Biochemist: The target is a DUF4926 domain-containing protein from Mycobacteriaceae, and the binder is an antibody Fv.

Target: MKAREWDSVVLTVDVPGAFRDNIPKGTTGVVIEAYEQPTEGYAVDVSIPDESSLSGFQYDNVILYPDQFDVVPTDSP

Starting design: VH: QVQLVQSGAEVKKPGASVKVSCKASGYRFTVYYINWVRQAPGQGLEWMGNIHAGDGETNYNEKFKNRVTMTRDTSTSTVYMELSSLRSEDTAVYYCARLTVGFFSYWGQGTLVTVSS VL: DIVMTQSPDSLAVSLGERATINCKSSQSLLFSGGRINRLTWYQQKPGQPPKLLIYWGSIRASGVPDRFSGSGSGTDFTLTISSLQAEDVAVYYCQNFHRGRATFGGGTKVEIK

Computed backbone of the complex, before any changes:
């Protein structure tokens, strides 16, 4: 498995979202579930910068495959 | 063990409001949407809306948008759904459910709300 | 909004026989570059919340017996119970999730003949 639950990730390609048509390359998120079936895949909660929202972000829930993201180290000292 | 535990049954009069709670445990609360789905007696499932537990972003079914408010409290890992201006047709079991990429893997036990004079 | 149409509304099947439930959506549910159908099947027994059976069109949830299978793609989907058991008496719902919203089919009541 390329990633684990709670890993931080960054998209390396555009992907479709559950709440919107497109999530752009460079969007960051957190792995919330990892799947082995039907193929290696990851459910990710992504944070989309949006200056018009009160929190500065909007959110989506996406499925990512290993070739669509990089893992971002969170414990890098 | 993921759990969603809802508040107890309510009896309300027409025109009142009800606020149902859904307490989550066993997972990272702030990175999931919680959805609310209701079921009138003998009827099917009706989606009411959802809320992102981390920052409170909501999406409401247009049918309810003027009467429903969903909120959350991250310190208690609890989501709330409030429905106002109750009518007899709002009598239903109200469920909370956790969303994962298009499906609801975990459901609360349901809260019966009865609206009668 | 996407319209979900289930058929039949009810069916009676002899114990050990095959039950087939159909679900049709008004729009394609195929997402993620054609890799995932956002179509879900739930089982609901009286007095209980719905229970996840099949997600992404064909993937059995953990603990769901092999006799349950989901098939189809795009707009036409089928839930099959290959050998109906007494504990399978329930109402079955299909559901989609599209643009931040869920829509359920009307349900199919399965009974033993």
């Amino acid at each position: 498995m390329k990633a684990r639950e709670w890993d931080s990730v960054v998209l390396t390609v555009d992907v479709p979202g559950a709440f919107r048509d497109n999530i752009p390359k460079g969007t960051t998120g957190v792995v919330i579930e990892a799947y082995e079936q039907p193929t290696e895949g990851y459910a990710v909660d992504v944070s989309i910068p949006d200056e018009s929202s009160l929190s500065g972000f909007q959110y989506d829930n996406v499925i990512l495959y290993p070739d669509q993201f990089d893992v971002v180290p969170t414990d890098s000292p | 063990q993921v759990q969603l535990v809802q508040s107890g049954a309510e009896v309300k009069k027409p025109g009142a409001s009800v606020k149902v709670s859904c307490k989550a445990s066993g997972y990272r609360f702030t990175v999931y949407y919680i959805n609310w789905v209701r079921q009138a007696p003998g009827q099917g499932l009706e989606w009411m809306g959802n809320i992102h537990a981390g920052d409170g972003e909501t999406n409401y079914n247009e049918k309810f948008k003027n009467r429903v408010t969903m909120t959350r409290d991250t310190s208690t890992s609890t989501v709330y759904m409030e429905l106002s201006s109750l009518r007899s047709e709002d009598t239903a079991v109200y469920y909370c459910a956790r969303l994962t990429v298009g499906f609801f893997s975990y459901w609360g036990q349901g809260t019966l709300v009865t609206v009668s004079s | 909004d996407i319209v979900m149409t289930q058929s039949p509304d009810s069916l009676a099947v002899s114990l050990g026989e095959r039950a087939t439930i159909n679900c049709k959506s008004s729009q394609s549910l195929l997402f993620s570059g054609g890799r995932i159908n956002r179509l879900t099947w739930y089982q609901q027994k009286p007095g209980q919340p719905p229970k996840l059976l099949i997600y992404w069109g064909s993937i059995r949830a953990s603990g769901v017996p092999d006799r349950f299978s989901g098939s189809g793609s795009g707009t036409d989907f089928t839930l099959t119970i290959s050998s109906l058991q007494a504990e399978d008496v329930a109402v079955y719902y299909c559901q989609n999730f599209h643009r931040g919203r869920a829509t359920f089919g009307g349900g199919t009541k399965v009974e033993i003949k």

How does the antibody sit?

Structural biologist: All structures and binding changes here are computed, not measured. Numbering runs sequentially along each chain; H: and L: mark the heavy and light chains, and target residues have no prefix.

The heavy chain covers the target's strands, including Trp6, Ile32, Asp45 and Tyr59. Both chains surround Phe19 on a target loop, where the backbones of L:Arg99 and L:Gly100 hydrogen-bond to that of Ala18.

Biochemist: What does tyrosine in place of H:Phe103 do?

Structural biologist: This mutant is a better predicted binder and becomes the incumbent. The CDR-H3 phenylalanine only grazes Tyr35, whereas tyrosine hydrogen-bonds to it, so the added hydroxyl probably explains the gain. L:Tyr55 also settles against Tyr35.

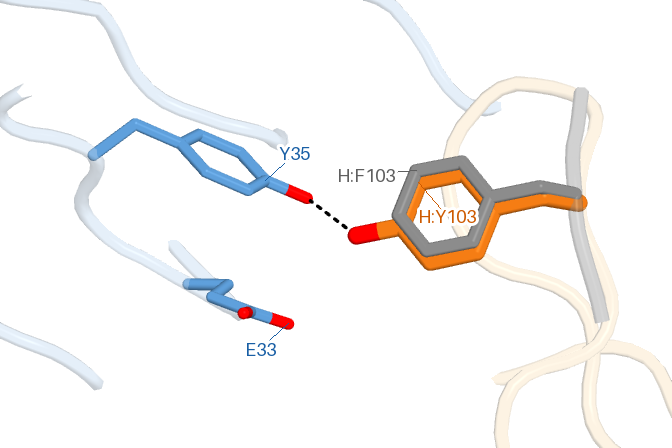
Tyrosine (orange) in place of H:Phe103 (gray), with the target's Glu33 and Tyr35 in blue. In every panel, a dashed line is a polar contact in that particular model; the text goes by what most predictions agree on, which may be fewer bonds.

Biochemist: And methionine in place of L:Arg99?

Structural biologist: Predicted binding is essentially unchanged, so the incumbent stays. This CDR-L3 position keeps its backbone bond to Ala18 and trades a salt bridge with Asp21 for packing against Arg20, which may compensate.

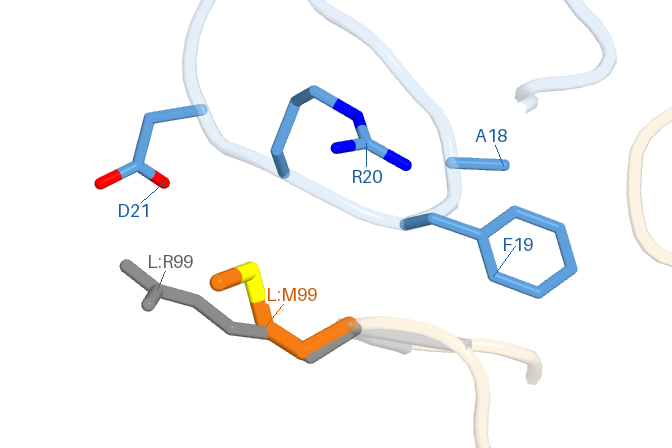
Methionine in place of L:Arg99, beside Ala18, Phe19, Arg20 and Asp21.

Biochemist: What about leucine in place of L:Gly100?

Structural biologist: It is predicted to destabilize the complex greatly. Leucine reaches Phe19, but the backbone bond to Ala18 disappears, as does the contact between H:Asn59 and Phe19. Having no side chain probably lets glycine bring CDR-L3 close to the target loop.

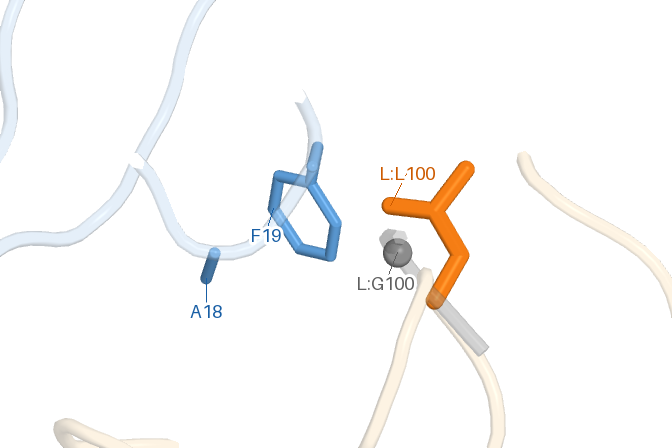
Leucine in place of L:Gly100, beside Ala18 and Phe19.

Biochemist: How about phenylalanine in place of H:Thr100, with tryptophan in place of L:Ile59?

Structural biologist: That mutant is a far poorer predicted binder. In the incumbent, the CDR-H3 threonine only skims the target. Phenylalanine presses against Ile32, Glu33 and Ala43, while H:Tyr32 loses its bond to the Ile32 backbone and H:Val101 leaves Ala43. In CDR-L2, tryptophan meets Pro38 as isoleucine does. Crowding by the phenyl ring is plausible, but either substitution could be responsible.

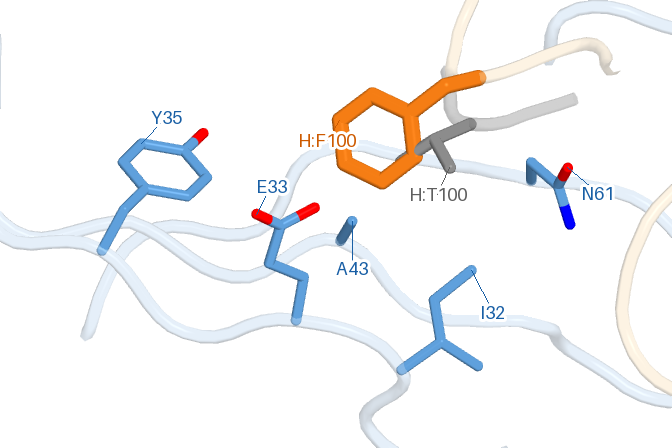
Phenylalanine in place of H:Thr100, among Ile32, Glu33, Tyr35, Ala43 and Asn61.

Biochemist: And lysine in place of H:Tyr33, with tryptophan in place of L:Ser32?

Structural biologist: The pair is predicted to destabilize the complex severely. Yet lysine in CDR-H1 retains tyrosine's contacts with Phe19 and Tyr59. In CDR-L1, where serine brushes Pro16, tryptophan bonds to that residue's backbone and lies against Pro16, Val62 and Ile63. Other contacts shift both ways, leaving no clear explanation, though burying a charge beside Phe19 could be costly.

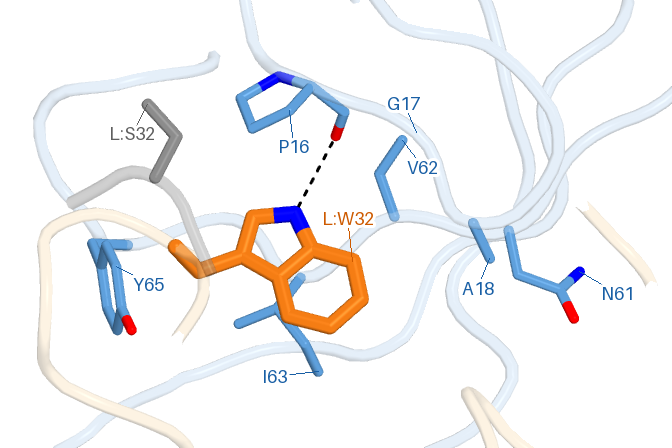
Tryptophan in place of L:Ser32, near Pro16, Val62 and Ile63, with the old binder laid onto the new pose.

Biochemist: What happens with histidine in place of H:Asn50?

Structural biologist: It gives a poorer predicted binder. The CDR-H2 histidine rests on Phe19, which asparagine hardly reaches, but H:Asn59 and H:Leu99 lose their hold on that ring. The larger side chain seems to displace useful neighbours.

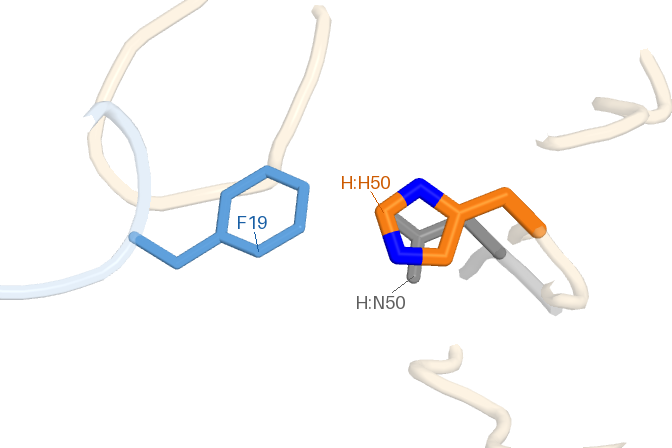
Histidine in place of H:Asn50, beside Phe19.

Biochemist: And alanine in place of H:Val31?

Structural biologist: That is predicted to destabilize the complex. Valine in CDR-H1 lies against Ile32 and Asp45, while alanine meets Trp6 instead. Valine's branches probably fill this space better than a methyl group.

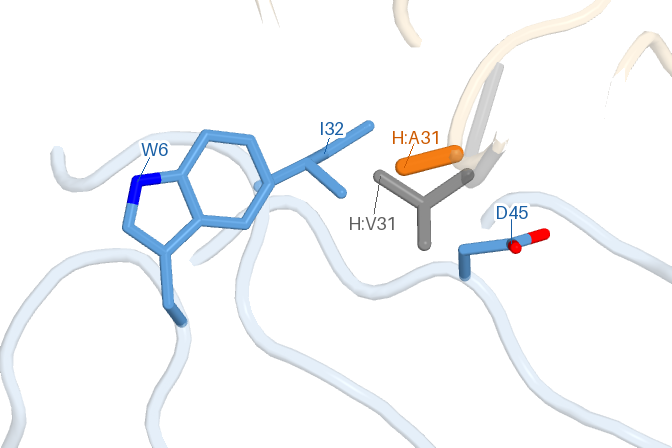
Alanine in place of H:Val31, with Trp6, Ile32 and Asp45.

Biochemist: What about isoleucine in place of L:Arg99?

Structural biologist: This mutant is a poorer predicted binder. The Ala18 backbone bond survives and the Asp21 salt bridge goes, as with methionine. Isoleucine, however, gains no packing against Arg20, which may leave the loss uncompensated.

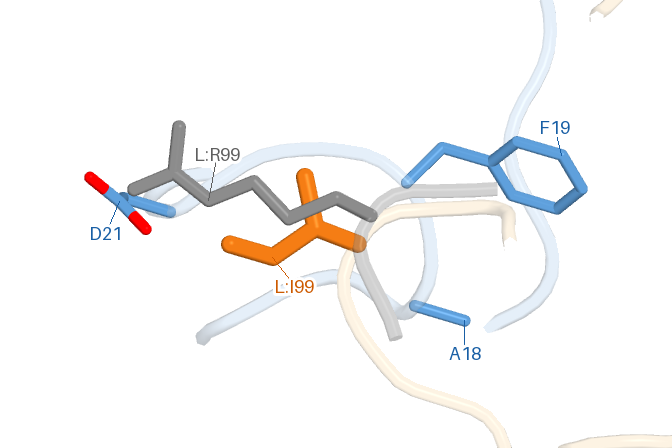
Isoleucine in place of L:Arg99, with Ala18, Phe19 and Asp21.

Biochemist: And valine in place of H:Thr100?

Structural biologist: It is predicted to stabilize the complex greatly, and this mutant becomes the incumbent. Like threonine, valine only skims Glu33, Tyr35, Ala43 and Asn61, though it also approaches Ile32. Elsewhere, packing appears between H:Tyr27 and Trp6, H:Val101 and Ile63, and H:Tyr103 and Tyr35, while H:Val31 leaves Asp45. Exchanging a hydroxyl for a methyl may make the position easier to bury with little added bulk.

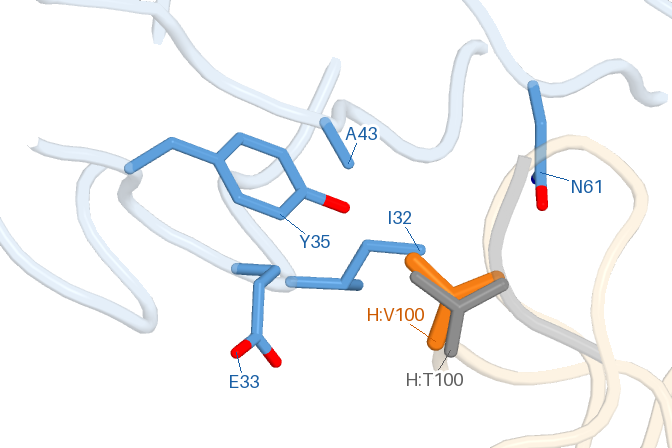
Valine in place of H:Thr100, among Ile32, Glu33, Tyr35, Ala43 and Asn61.

Biochemist: How about tryptophan in place of H:Tyr33, with asparagine in place of H:Ser105?

Structural biologist: The result is a better predicted binder, so both substitutions join the incumbent. Tryptophan keeps the packing with Phe19 and Tyr59 but drops the bond to the Tyr59 backbone, which H:Glu57 now supplies. Asparagine in CDR-H3 grazes Glu33, whereas serine has no lasting contact. L:Phe31 and L:Arg38 also engage Ala18. The broader ring may suit its aromatic neighbours, but neither substitution can be credited alone.

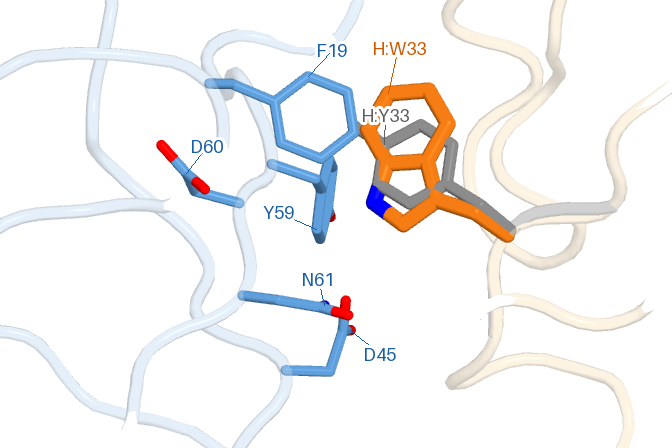
Tryptophan in place of H:Tyr33, near Phe19, Asp45 and Tyr59.

Biochemist: What does leucine in place of L:Gly100 do in this incumbent?

Structural biologist: Again it makes a far poorer predicted binder. Leucine trades the Ala18 backbone bond for contact with Phe19. L:Phe31 and L:Arg38 also release Ala18, and H:Val101 loses its backbone bond to Asn61. This reinforces the inference that a bulky side chain does not fit here.

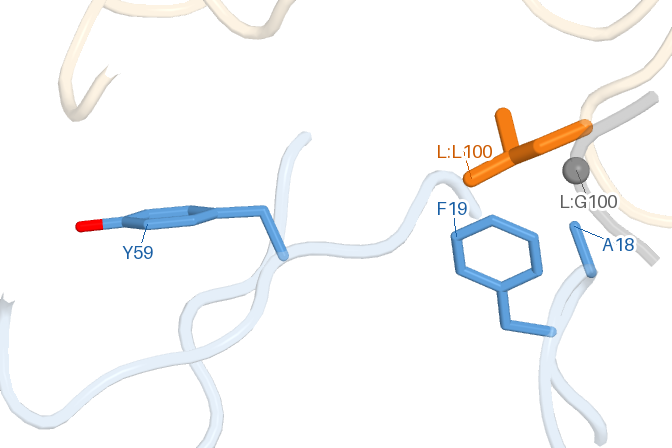
Leucine in place of L:Gly100, with Ala18, Phe19 and Tyr59.

Biochemist: And lysine in place of H:Tyr27, with threonine in place of L:Phe31?

Structural biologist: Together they are predicted to destabilize the complex. Lysine in CDR-H1 preserves the contact with Trp6. In CDR-L1, phenylalanine covers Pro16, Gly17 and Ala18, while threonine scarcely reaches Pro16. Losing that flat cover is a plausible cause, although the lysine may contribute.

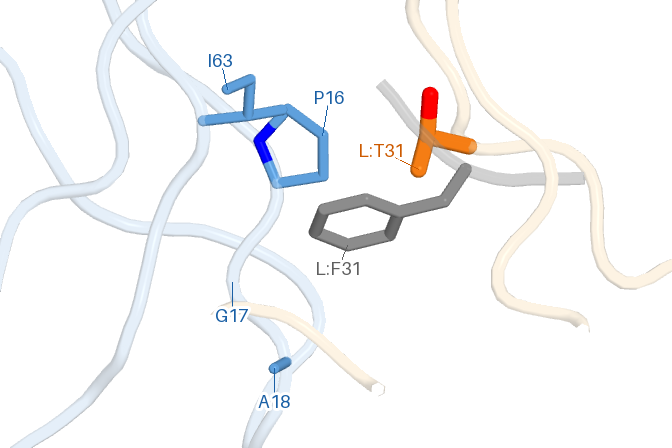
Threonine in place of L:Phe31, near Pro16, Gly17, Ala18 and Ile63.

Biochemist: What about alanine in place of H:Tyr32?

Structural biologist: That mutant is a far poorer predicted binder. The CDR-H1 tyrosine leans on Ile32 and hydrogen-bonds to its backbone and to Trp6. Alanine does none of this, and gains elsewhere, including a salt bridge from H:Arg98 to Glu33, apparently cannot compensate.

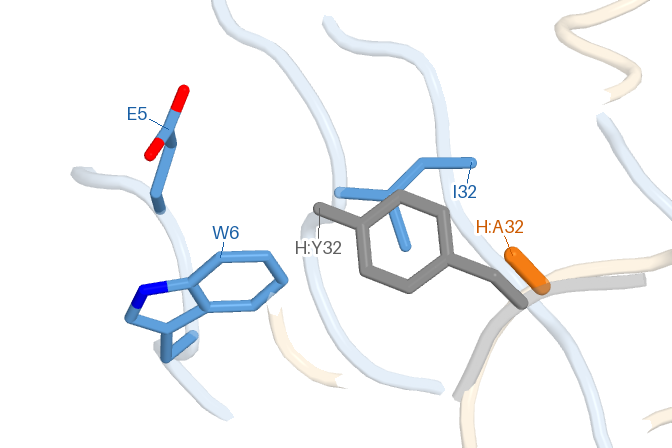
Alanine in place of H:Tyr32, with Glu5, Trp6 and Ile32.

Biochemist: And arginine in place of H:His52, with leucine in place of L:Arg38?

Structural biologist: This pair is predicted to destabilize the complex. The CDR-H2 histidine hydrogen-bonds to Asp45 and nestles against it; arginine forms a salt bridge instead and keeps the Tyr59 contact. Leucine in CDR-L1 cannot reproduce the side-chain bond to the Ala18 backbone, and H:Asp55 loses its bond to Ser55. The two substitutions' effects cannot be separated.

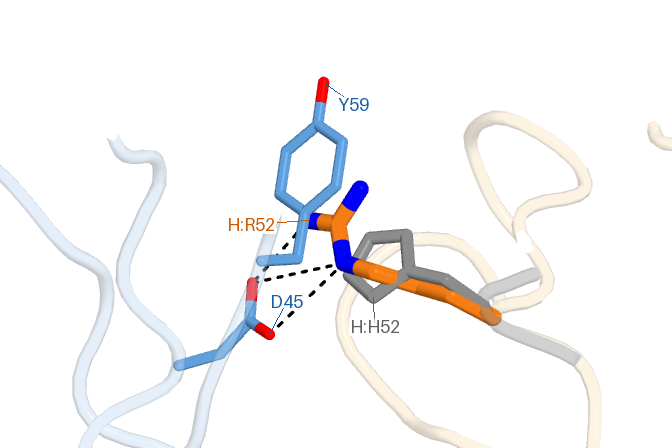
Arginine in place of H:His52, beside Asp45 and Tyr59.

Biochemist: How about valine in place of H:Tyr32, with proline in place of L:Ser32?

Structural biologist: It is a poorer predicted binder. Valine only brushes Ile32 and lacks tyrosine's hydrogen bonds. Proline meets Pro16 but gives up the bond to Tyr65 that serine makes in the incumbent. Given the alanine mutant, removing tyrosine probably matters, though proline's share is unknown.

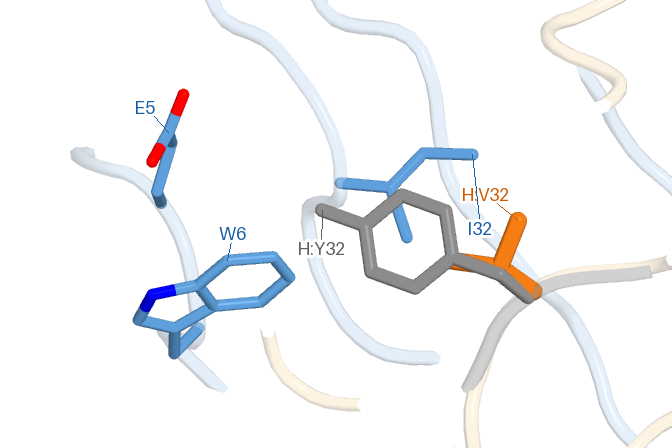
Valine in place of H:Tyr32, with Glu5, Trp6 and Ile32.

Biochemist: Which design comes out best overall?

Structural biologist: The incumbent carrying H:Trp33, H:Val100, H:Tyr103 and H:Asn105, with the light chain unchanged. It is a far better predicted binder than the start, and its interface is confidently modelled.

Final design: VH: QVQLVQSGAEVKKPGASVKVSCKASGYRFTVYWINWVRQAPGQGLEWMGNIHAGDGETNYNEKFKNRVTMTRDTSTSTVYMELSSLRSEDTAVYYCARLVVGYFNYWGQGTLVTVSS VL: DIVMTQSPDSLAVSLGERATINCKSSQSLLFSGGRINRLTWYQQKPGQPPKLLIYWGSIRASGVPDRFSGSGSGTDFTLTISSLQAEDVAVYYCQNFHRGRATFGGGTKVEIK

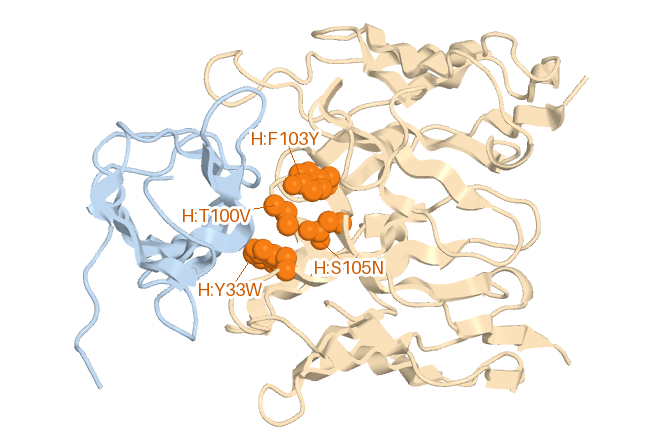
The final complex, with the target pale blue, the binder pale orange and the side chains that differ from the start as orange spheres.

Biochemist: So what does this target want from a binder?

Structural biologist: Along the strands, the predictions favor rings that both pack and hydrogen-bond: H:Tyr32 at Trp6 and Ile32, H:Tyr103 at Tyr35 and, less certainly, H:His52 at Asp45. Between them, they favor compact nonpolar side chains, with H:Val31 and H:Val100 beside Ile32, while H:Val101 supplies a backbone bond to Asn61.

Around the Ala18 loop, they favor L:Gly100 for a close backbone approach and a long, flexible side chain such as arginine or methionine at L:99. Aromatic residues at H:33 and L:31, and arginine at L:38, also look useful, though that evidence comes from paired substitutions.

The predictions argue against shrinking H:Val31 or H:Tyr32, and against adding bulk at L:100, H:50 and possibly H:100, where new contacts come at the expense of existing ones.